# Fitting a helical minibinder to a SnoaL-like domain

A tryptophan on a strand, with charged residues nearby, is the most distinctive residue of this site on the target, a SnoaL-like domain protein from Pseudomonadota. The design is a 75-residue minibinder.

Target sequence: MTWQRTSINIRGANAMAETILQKRVLDYFRGVDQEDLALILTTLCQDCLFSVETHGIVLKGHQEISGMFQRLWSKHEWVRHDQFSFVENATNAEIATRFRVTNMLKTGQLVYKSNCNFFTLKDEKFHTVRVYMAGENTLNHADAD

Starting binder: SDDEDRARRERYKRRLRRIARGETDEELEGLAEYLEERAARNPGTPRAQLLAELAQVVRDFLREKRAARRQGRKL

The predicted pose of the binder on its target:
């Protein structure tokens, strides 16, 4: 056979190093940053519990969570999440991440925060999403200087 | 008014440059690409124009940073 050994793509190995849980979280945040509601919803159980733990706000299910993202996007020129660091317990289908938030409000204010989320999964979708953030709830408005 | 809009855009640019000073080259590239992608989703709108302007601020800063580094300086 002259046409190549099976090329296992060595360059693709780094992309394959991310875990299934990490990929689901990154897909979720890509959906948030690109204002892609359909992508976000593919990551969430129909009965997903979404809780901003630091502010006592609880949303349940796709309809309420969609409404929250629509309100978020209506108030921002952009929202951006990056610099993810992960801790996971794959056996219990749990993953936590801390990350940077950089959002630009339509008022011209820039929000710069360090946040943490804790996710649990059921059937490879988020069953719970718990958000921990400093300062005001940026899922509404946040003060920026 | 046009003066208020200009002042608001200048505030955006100033704040964005403040963030950009603490960024690596890779982070600046990612931010610029993101802003460009967002601008392209709704072309021809005032929002798209603003996002494109902000992306250009990021790319200009990255260019300045790379030029300074080639001269042995840190921007």
């Amino acid at each position: 056979m002259t046409w190549q050994r099976t090329s296992i793509n060595i360059r693709g190995a780094n992309a394959m190093a991310e875990t299934i849980l990490q990929k689901r979280v990154l897909d979720y945040f890509r959906g948030v940053d690109q204002e892609d509601l359909a992508l976000i919803l593919t990551t969430l159980c129909q009965d997903c519990l979404f809780s901003v733990e630091t502010h006592g706000i609880v949303l349940k299910g796709h309809q309420e969570i969609s409404g929250m993202f629509q309100r978020l996007w209506s108030k921002h020129e952009w929202v951006r999440h990056d610099q993810f660091s992960f801790v996971e317990n794959a056996t219990n289908a749990e993953i936590a991440t801390r990350f940077r938030v950089t959002n630009m409000l339509k008022t011209g204010q820039l929000v710069y925060k360090s946040n943490c989320n804790f996710f649990t999964l059921k059937d490879e979708k988020f069953h719970t999403v718990r958000v921990y953030m400093a300062g005001e709830n940026t899922l509404n408005h946040a003060d920026a200087d | 008014s046009d003066d208020e809009d200009r002042a608001r855009r200048e505030r955006y640019k100033r704040r964005l440059r403040r963030i950009a000073r603490g960024e690596t080259d890779e982070e600046l590239e990612g931010l610029a690409e993101y802003l460009e992608e967002r601008a392209a989703r709704n072309p021809g709108t005032p929002r798209a124009q603003l996002l494109a302007e902000l992306a250009q601020v990021v790319r200009d800063f990255l260019r300045e940073k790379r030029a300074a580094r080639r001269q042995g300086r840190k921007l």

All structures and outcomes here are computed predictions of binding, based on how a model rates the interface, and none is measured. Each mutant edits the baseline, the best binder so far, and is compared with it.

## Helix 1 and the target's strands

Binder Ile19 lies in helix 1, and its contacts are uncertain because the starting design cannot be placed reliably on the target. What does I19L do?

Result: The mutant scores above the start and becomes the baseline. Leu19 rests against target Leu110 and Tyr112. Leucine branches farther from the backbone than isoleucine, which may suit both the helix and this hydrophobic patch.

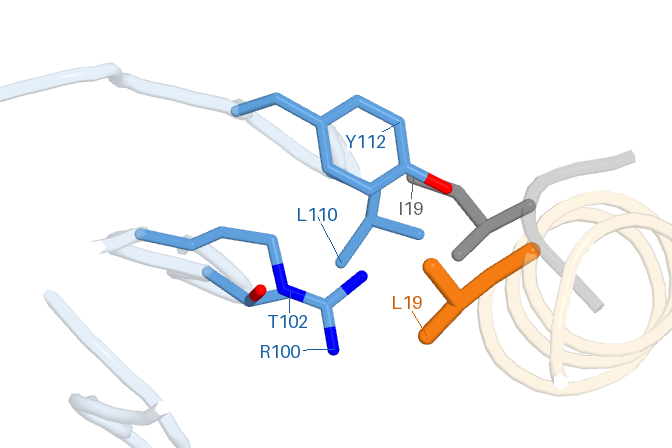
I19L, with the old side chain in gray, the new one in orange, and target residues including Leu110 and Tyr112 in blue. The close-ups each come from a single predicted structure, whose polar contacts are dashed; the text counts only contacts that most of the models share.

## Around the target's Trp78

In helix 2, binder Tyr34 touches target Asp33, Trp78 and Arg80 and hydrogen-bonds to the backbone of Asp33 and Val79. How does Y34F fare?

Result: It scores above the baseline and is kept. Phe34 gives up the hydrogen bonds but packs against the same residues. The hydroxyl perhaps gains too little from those bonds to repay the cost of leaving water.

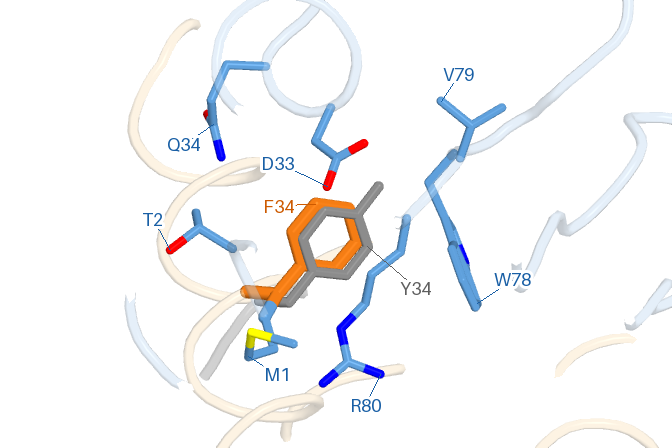
Y34F beside target Asp33, Trp78, Val79 and Arg80.

Binder Leu31, also in helix 2, lies against target Arg80. What follows from L31F?

Result: This mutant scores below the baseline, so Leu31 stays. Phe31 reaches target Trp78 as well as Arg80, and binder Tyr12 gains contact with target Lys106. These added contacts do not explain the drop.

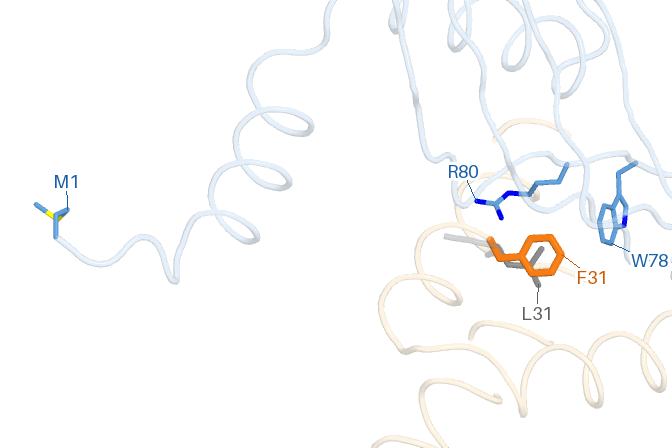
L31F with target Trp78 and Arg80.

Binder Leu35 in helix 2 and Leu51 in helix 3 both touch target Trp78. What happens with L35F and L51F together?

Result: The pair scores far above the baseline, and both edits carry forward. Both rings meet Trp78. Binder Arg41 gains a salt bridge to target Asp36 and binder Tyr12 reaches target Lys106, while binder Arg47 loses a hydrogen bond to the target's His76 backbone. Aromatic packing around the indole is a plausible cause, though this mutant cannot apportion the credit.

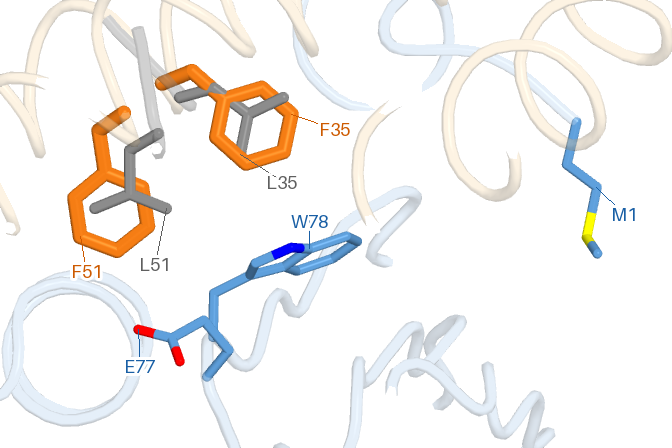
L35F and L51F near target Glu77 and Trp78.

Binder Phe35 now sits against target Trp78. How does F35I compare?

Result: It scores far below the baseline. Ile35 still touches Trp78, and binder Phe51 and Leu54 pick up contacts, but the salt bridges from binder Glu37 and Arg41 to target Arg30 and Asp36 disappear. A smaller, branched side chain may seat helix 2 differently.

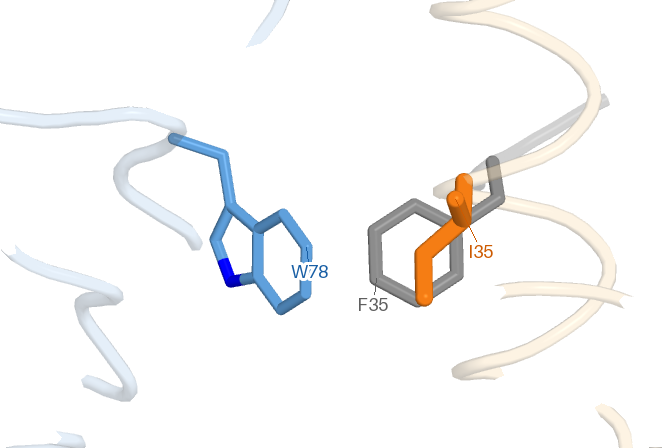
F35I next to target Trp78.

What if binder Phe35, on target Trp78, takes a larger ring through F35W?

Result: The mutant scores far below the baseline, and Phe35 remains. Trp35 keeps the Trp78 contact, and binder Arg11 loses its hydrogen bond to target Thr107. That hardly explains so large a fall, but the position may need phenylalanine's particular size and shape.

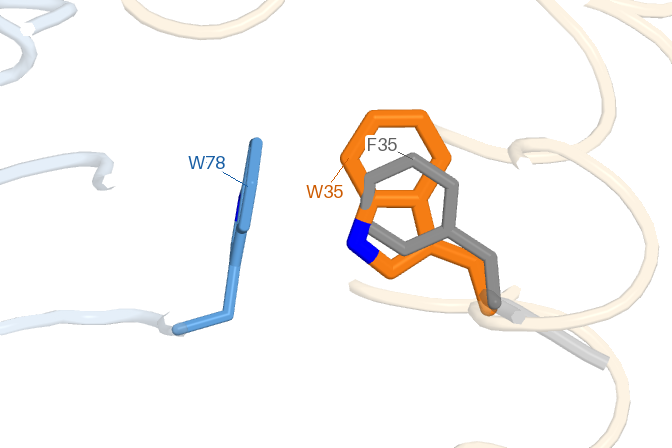
F35W next to target Trp78.

## The flanks of the site

Binder Leu19 contacts target Leu110 and Tyr112, while binder Glu23, in a loop, forms a salt bridge with target Arg100. What do L19I and E23L do together?

Result: They score far below the baseline and are dropped. Ile19 keeps both partners, but Leu23 only grazes target Arg100 and Tyr112. Binder Arg11, Arg15 and Glu37 also lose contacts. Undoing I19L probably contributes, and losing the Arg100 salt bridge may add to the cost.

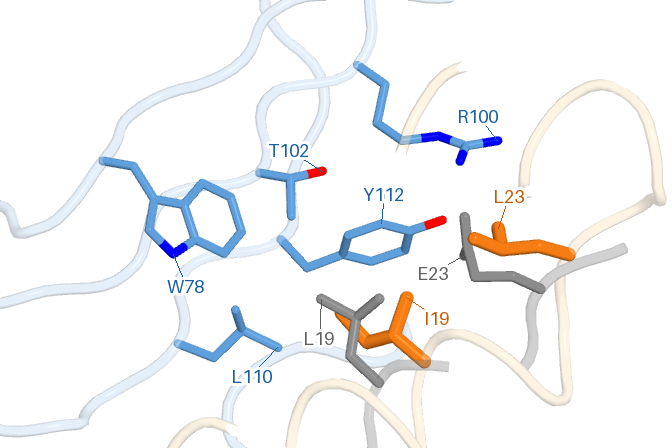
L19I and E23L with target Arg100, Leu110 and Tyr112.

From helix 2, binder Arg38 hydrogen-bonds to the target's Asp33 backbone, touches Gln34 and forms a salt bridge with Glu35. What is the effect of R38K?

Result: The mutant scores about level with the baseline, which stands. Lys38 keeps the hydrogen bond and salt bridge, and its packing shifts to target Trp78. Either long, positive side chain seems to serve.

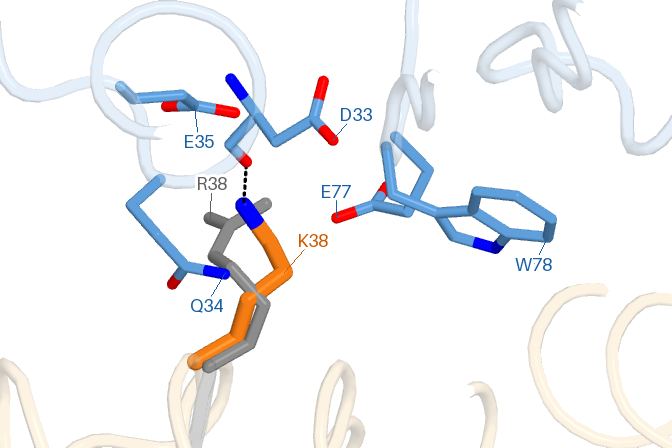
R38K among target Asp33, Gln34, Glu35 and Trp78.

Binder Tyr12, in helix 1, lies against target Glu77, Met104, Lys106 and Gly108, hydrogen-bonding to Glu77 and the Lys106 backbone. Binder Arg47, in helix 3, forms salt bridges with target Glu35 and Glu77. How do Y12Q and R47H fare?

Result: Together they score below the baseline, and neither is kept. Both new residues hydrogen-bond to target Glu77, but the salt bridges are gone and Gln12 misses target Lys106 and Gly108. Either loss could be responsible.

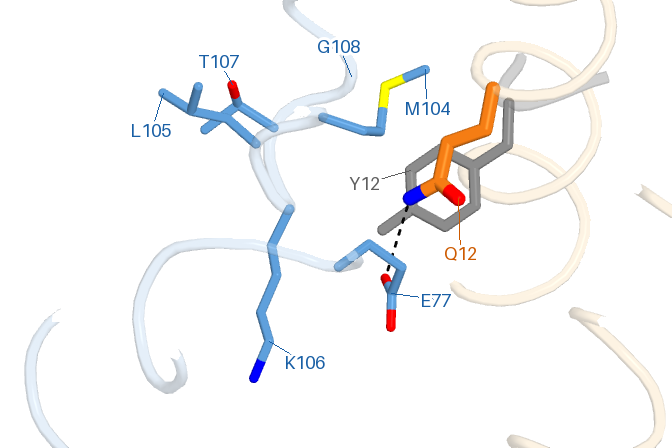
Y12Q with target Glu77, Met104, Lys106 and Gly108.

Besides its salt bridges, binder Arg47 hydrogen-bonds to the target's Glu77 backbone. What does R47M do alone?

Result: It scores below the baseline, leaving Arg47 in place. Met47 merely brushes target Glu77. Methionine is long but uncharged, which suggests that positive charge matters beside these glutamates.

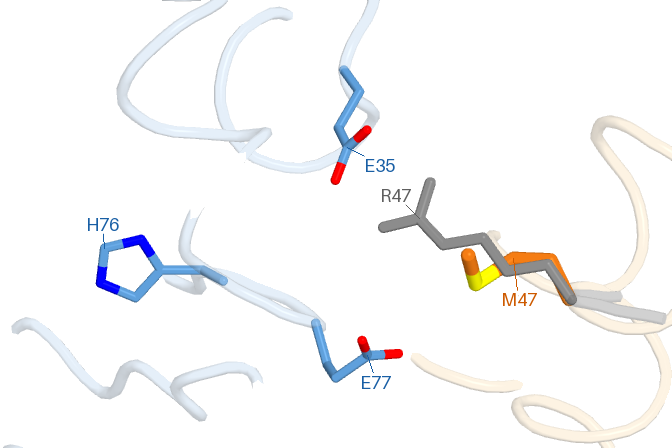
R47M near target Glu35, His76 and Glu77.

Binder Arg41, in helix 2, touches target Gln34 and Asp36, with a hydrogen bond to the former's backbone and a salt bridge to the latter. Where does R41K land?

Result: It scores roughly even with the baseline, and Arg41 stays. Lys41 retains only the packing against target Gln34, so the polar links here appear to add little.

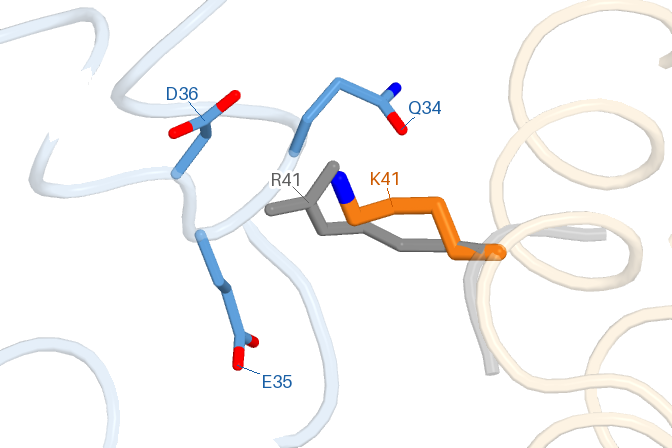
R41K beside target Gln34, Glu35 and Asp36.

## Where helices 2 and 3 meet the target

Binder Phe35 contacts target Trp78, and binder Leu50, in helix 3, contacts target Glu77. What comes of F35L with L50M?

Result: The combination scores far below the baseline and is set aside. Both positions keep their partners, and binder Leu16 and Leu54 now reach Trp78. Given the other edits at position 35, losing phenylalanine is the likelier cause, although L50M is not tested alone.

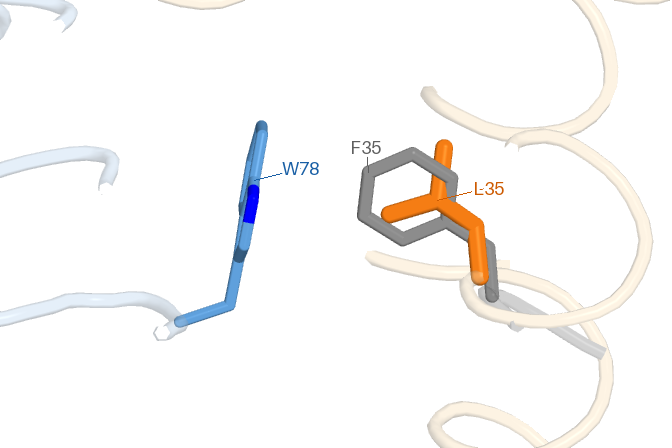
F35L against target Trp78.

Binder Arg11, in helix 1, hydrogen-bonds to the target's Thr107 backbone, and binder Phe51 touches target Trp78. How do R11T and F51K compare?

Result: The mutant scores about the same as the baseline and is not adopted. Thr11 skims target Gly108. Lys51 lies along target Trp78 and adds a salt bridge and backbone hydrogen bond with Glu77, which loses its hydrogen bond to binder Tyr12. Position 51 apparently needs no ring, though gains and losses may cancel.

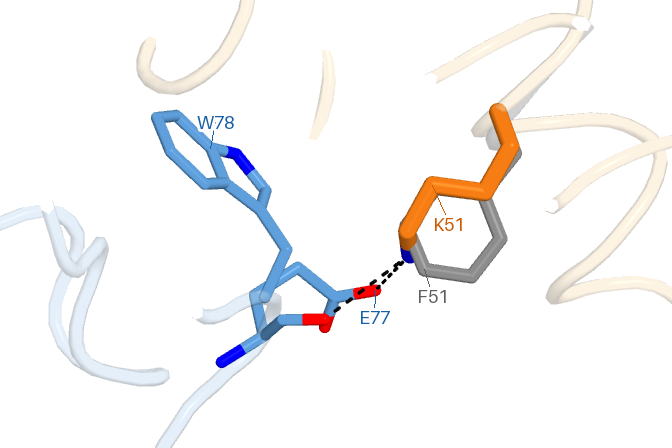
F51K with target Glu77 and Trp78.

## The rim of the interface

Binder Arg15, in helix 1, rests on target Gly108 and hydrogen-bonds to its backbone, while binder Leu50 touches target Glu77. What happens with R15N and L50H?

Result: The pair scores on a par with the baseline, which is unchanged. Asn15 preserves the hydrogen bond, His50 hardly reaches Glu77, and binder Arg47 loses its Glu77 salt bridge and sits near the target's positive Lys106. A new contact between binder Leu19 and target Thr102 may partly compensate.

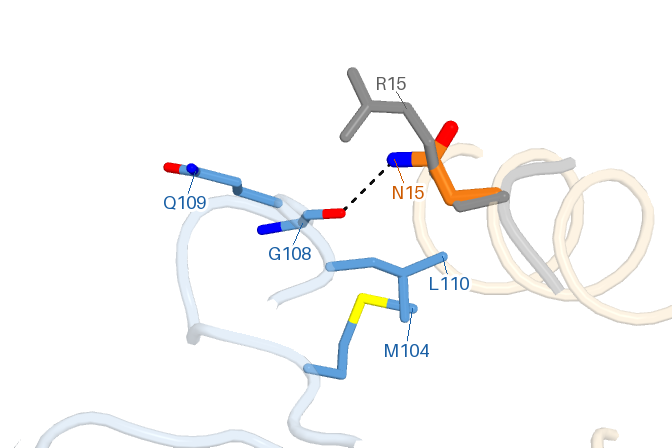
R15N near target Gly108, Gln109 and Leu110.

Binder Arg11 bonds to the backbone of target Thr107. What does R11Y do?

Result: It scores close to the baseline, and Arg11 is retained. Tyr11 settles on target Gly108, binder Arg15 loses its contacts there, and binder Arg47 approaches target Lys106. The hydrogen bonds from positions 11 and 15 seem replaceable.

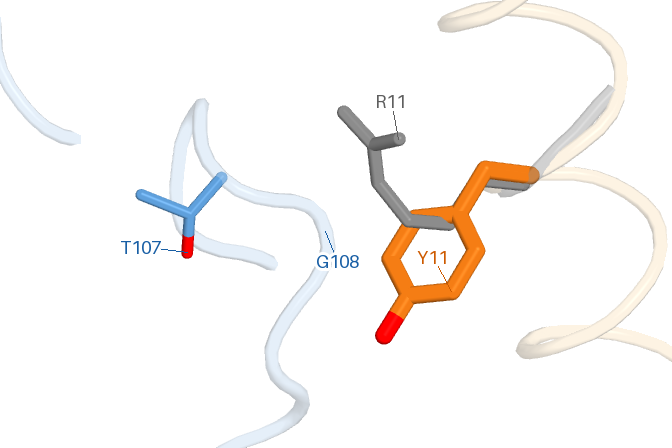
R11Y beside target Thr107 and Gly108.

Binder Glu27, in helix 2, hydrogen-bonds to target Gln83. How does E27L fare?

Result: This mutant scores below the baseline, so Glu27 stays. Leu27 touches Gln83 but cannot hydrogen-bond through its side chain, and the amide probably prefers a polar partner.

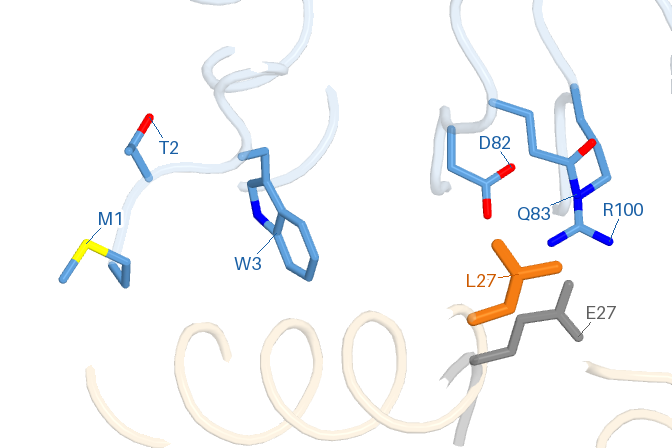
E27L with target Asp82, Gln83 and Arg100.

## The whole interface

The best design carries I19L, Y34F, L35F and L51F. It scores far above the start, and its interface is predicted with confidence.

Best binder: SDDEDRARRERYKRRLRRLARGETDEELEGLAEFFEERAARNPGTPRAQLFAELAQVVRDFLREKRAARRQGRKL

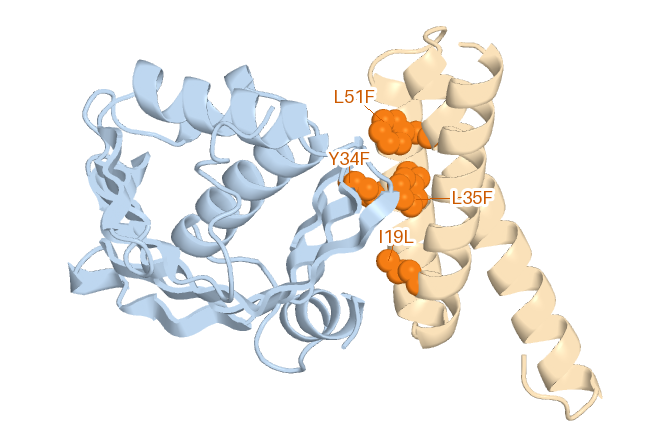
The final complex, with the target in pale blue, the binder in pale orange, and side chains that differ from the start as orange spheres.

The predictions favor a closely fitted hydrophobic cluster around target Trp78, with phenylalanine at binder position 35 above all, and at 34 in preference to tyrosine. They favor leucine at binder position 19, against target Leu110 and Tyr112, and at 31, against target Arg80.

Around that core, they favor binder Arg47 beside target Glu35 and Glu77, and binder Glu27 facing target Gln83. Binder Tyr12 and Glu23 may also matter, though each is changed only in a pair. Arginine or lysine serves at binder positions 38 and 41, while 11, 15, 50 and 51 appear more tolerant, mostly on the evidence of paired edits.

For predicted binding, the things to avoid in the binder are a smaller aliphatic residue or a larger ring at 35, isoleucine at 19, phenylalanine at 31, and nonpolar replacements at 27 and 47.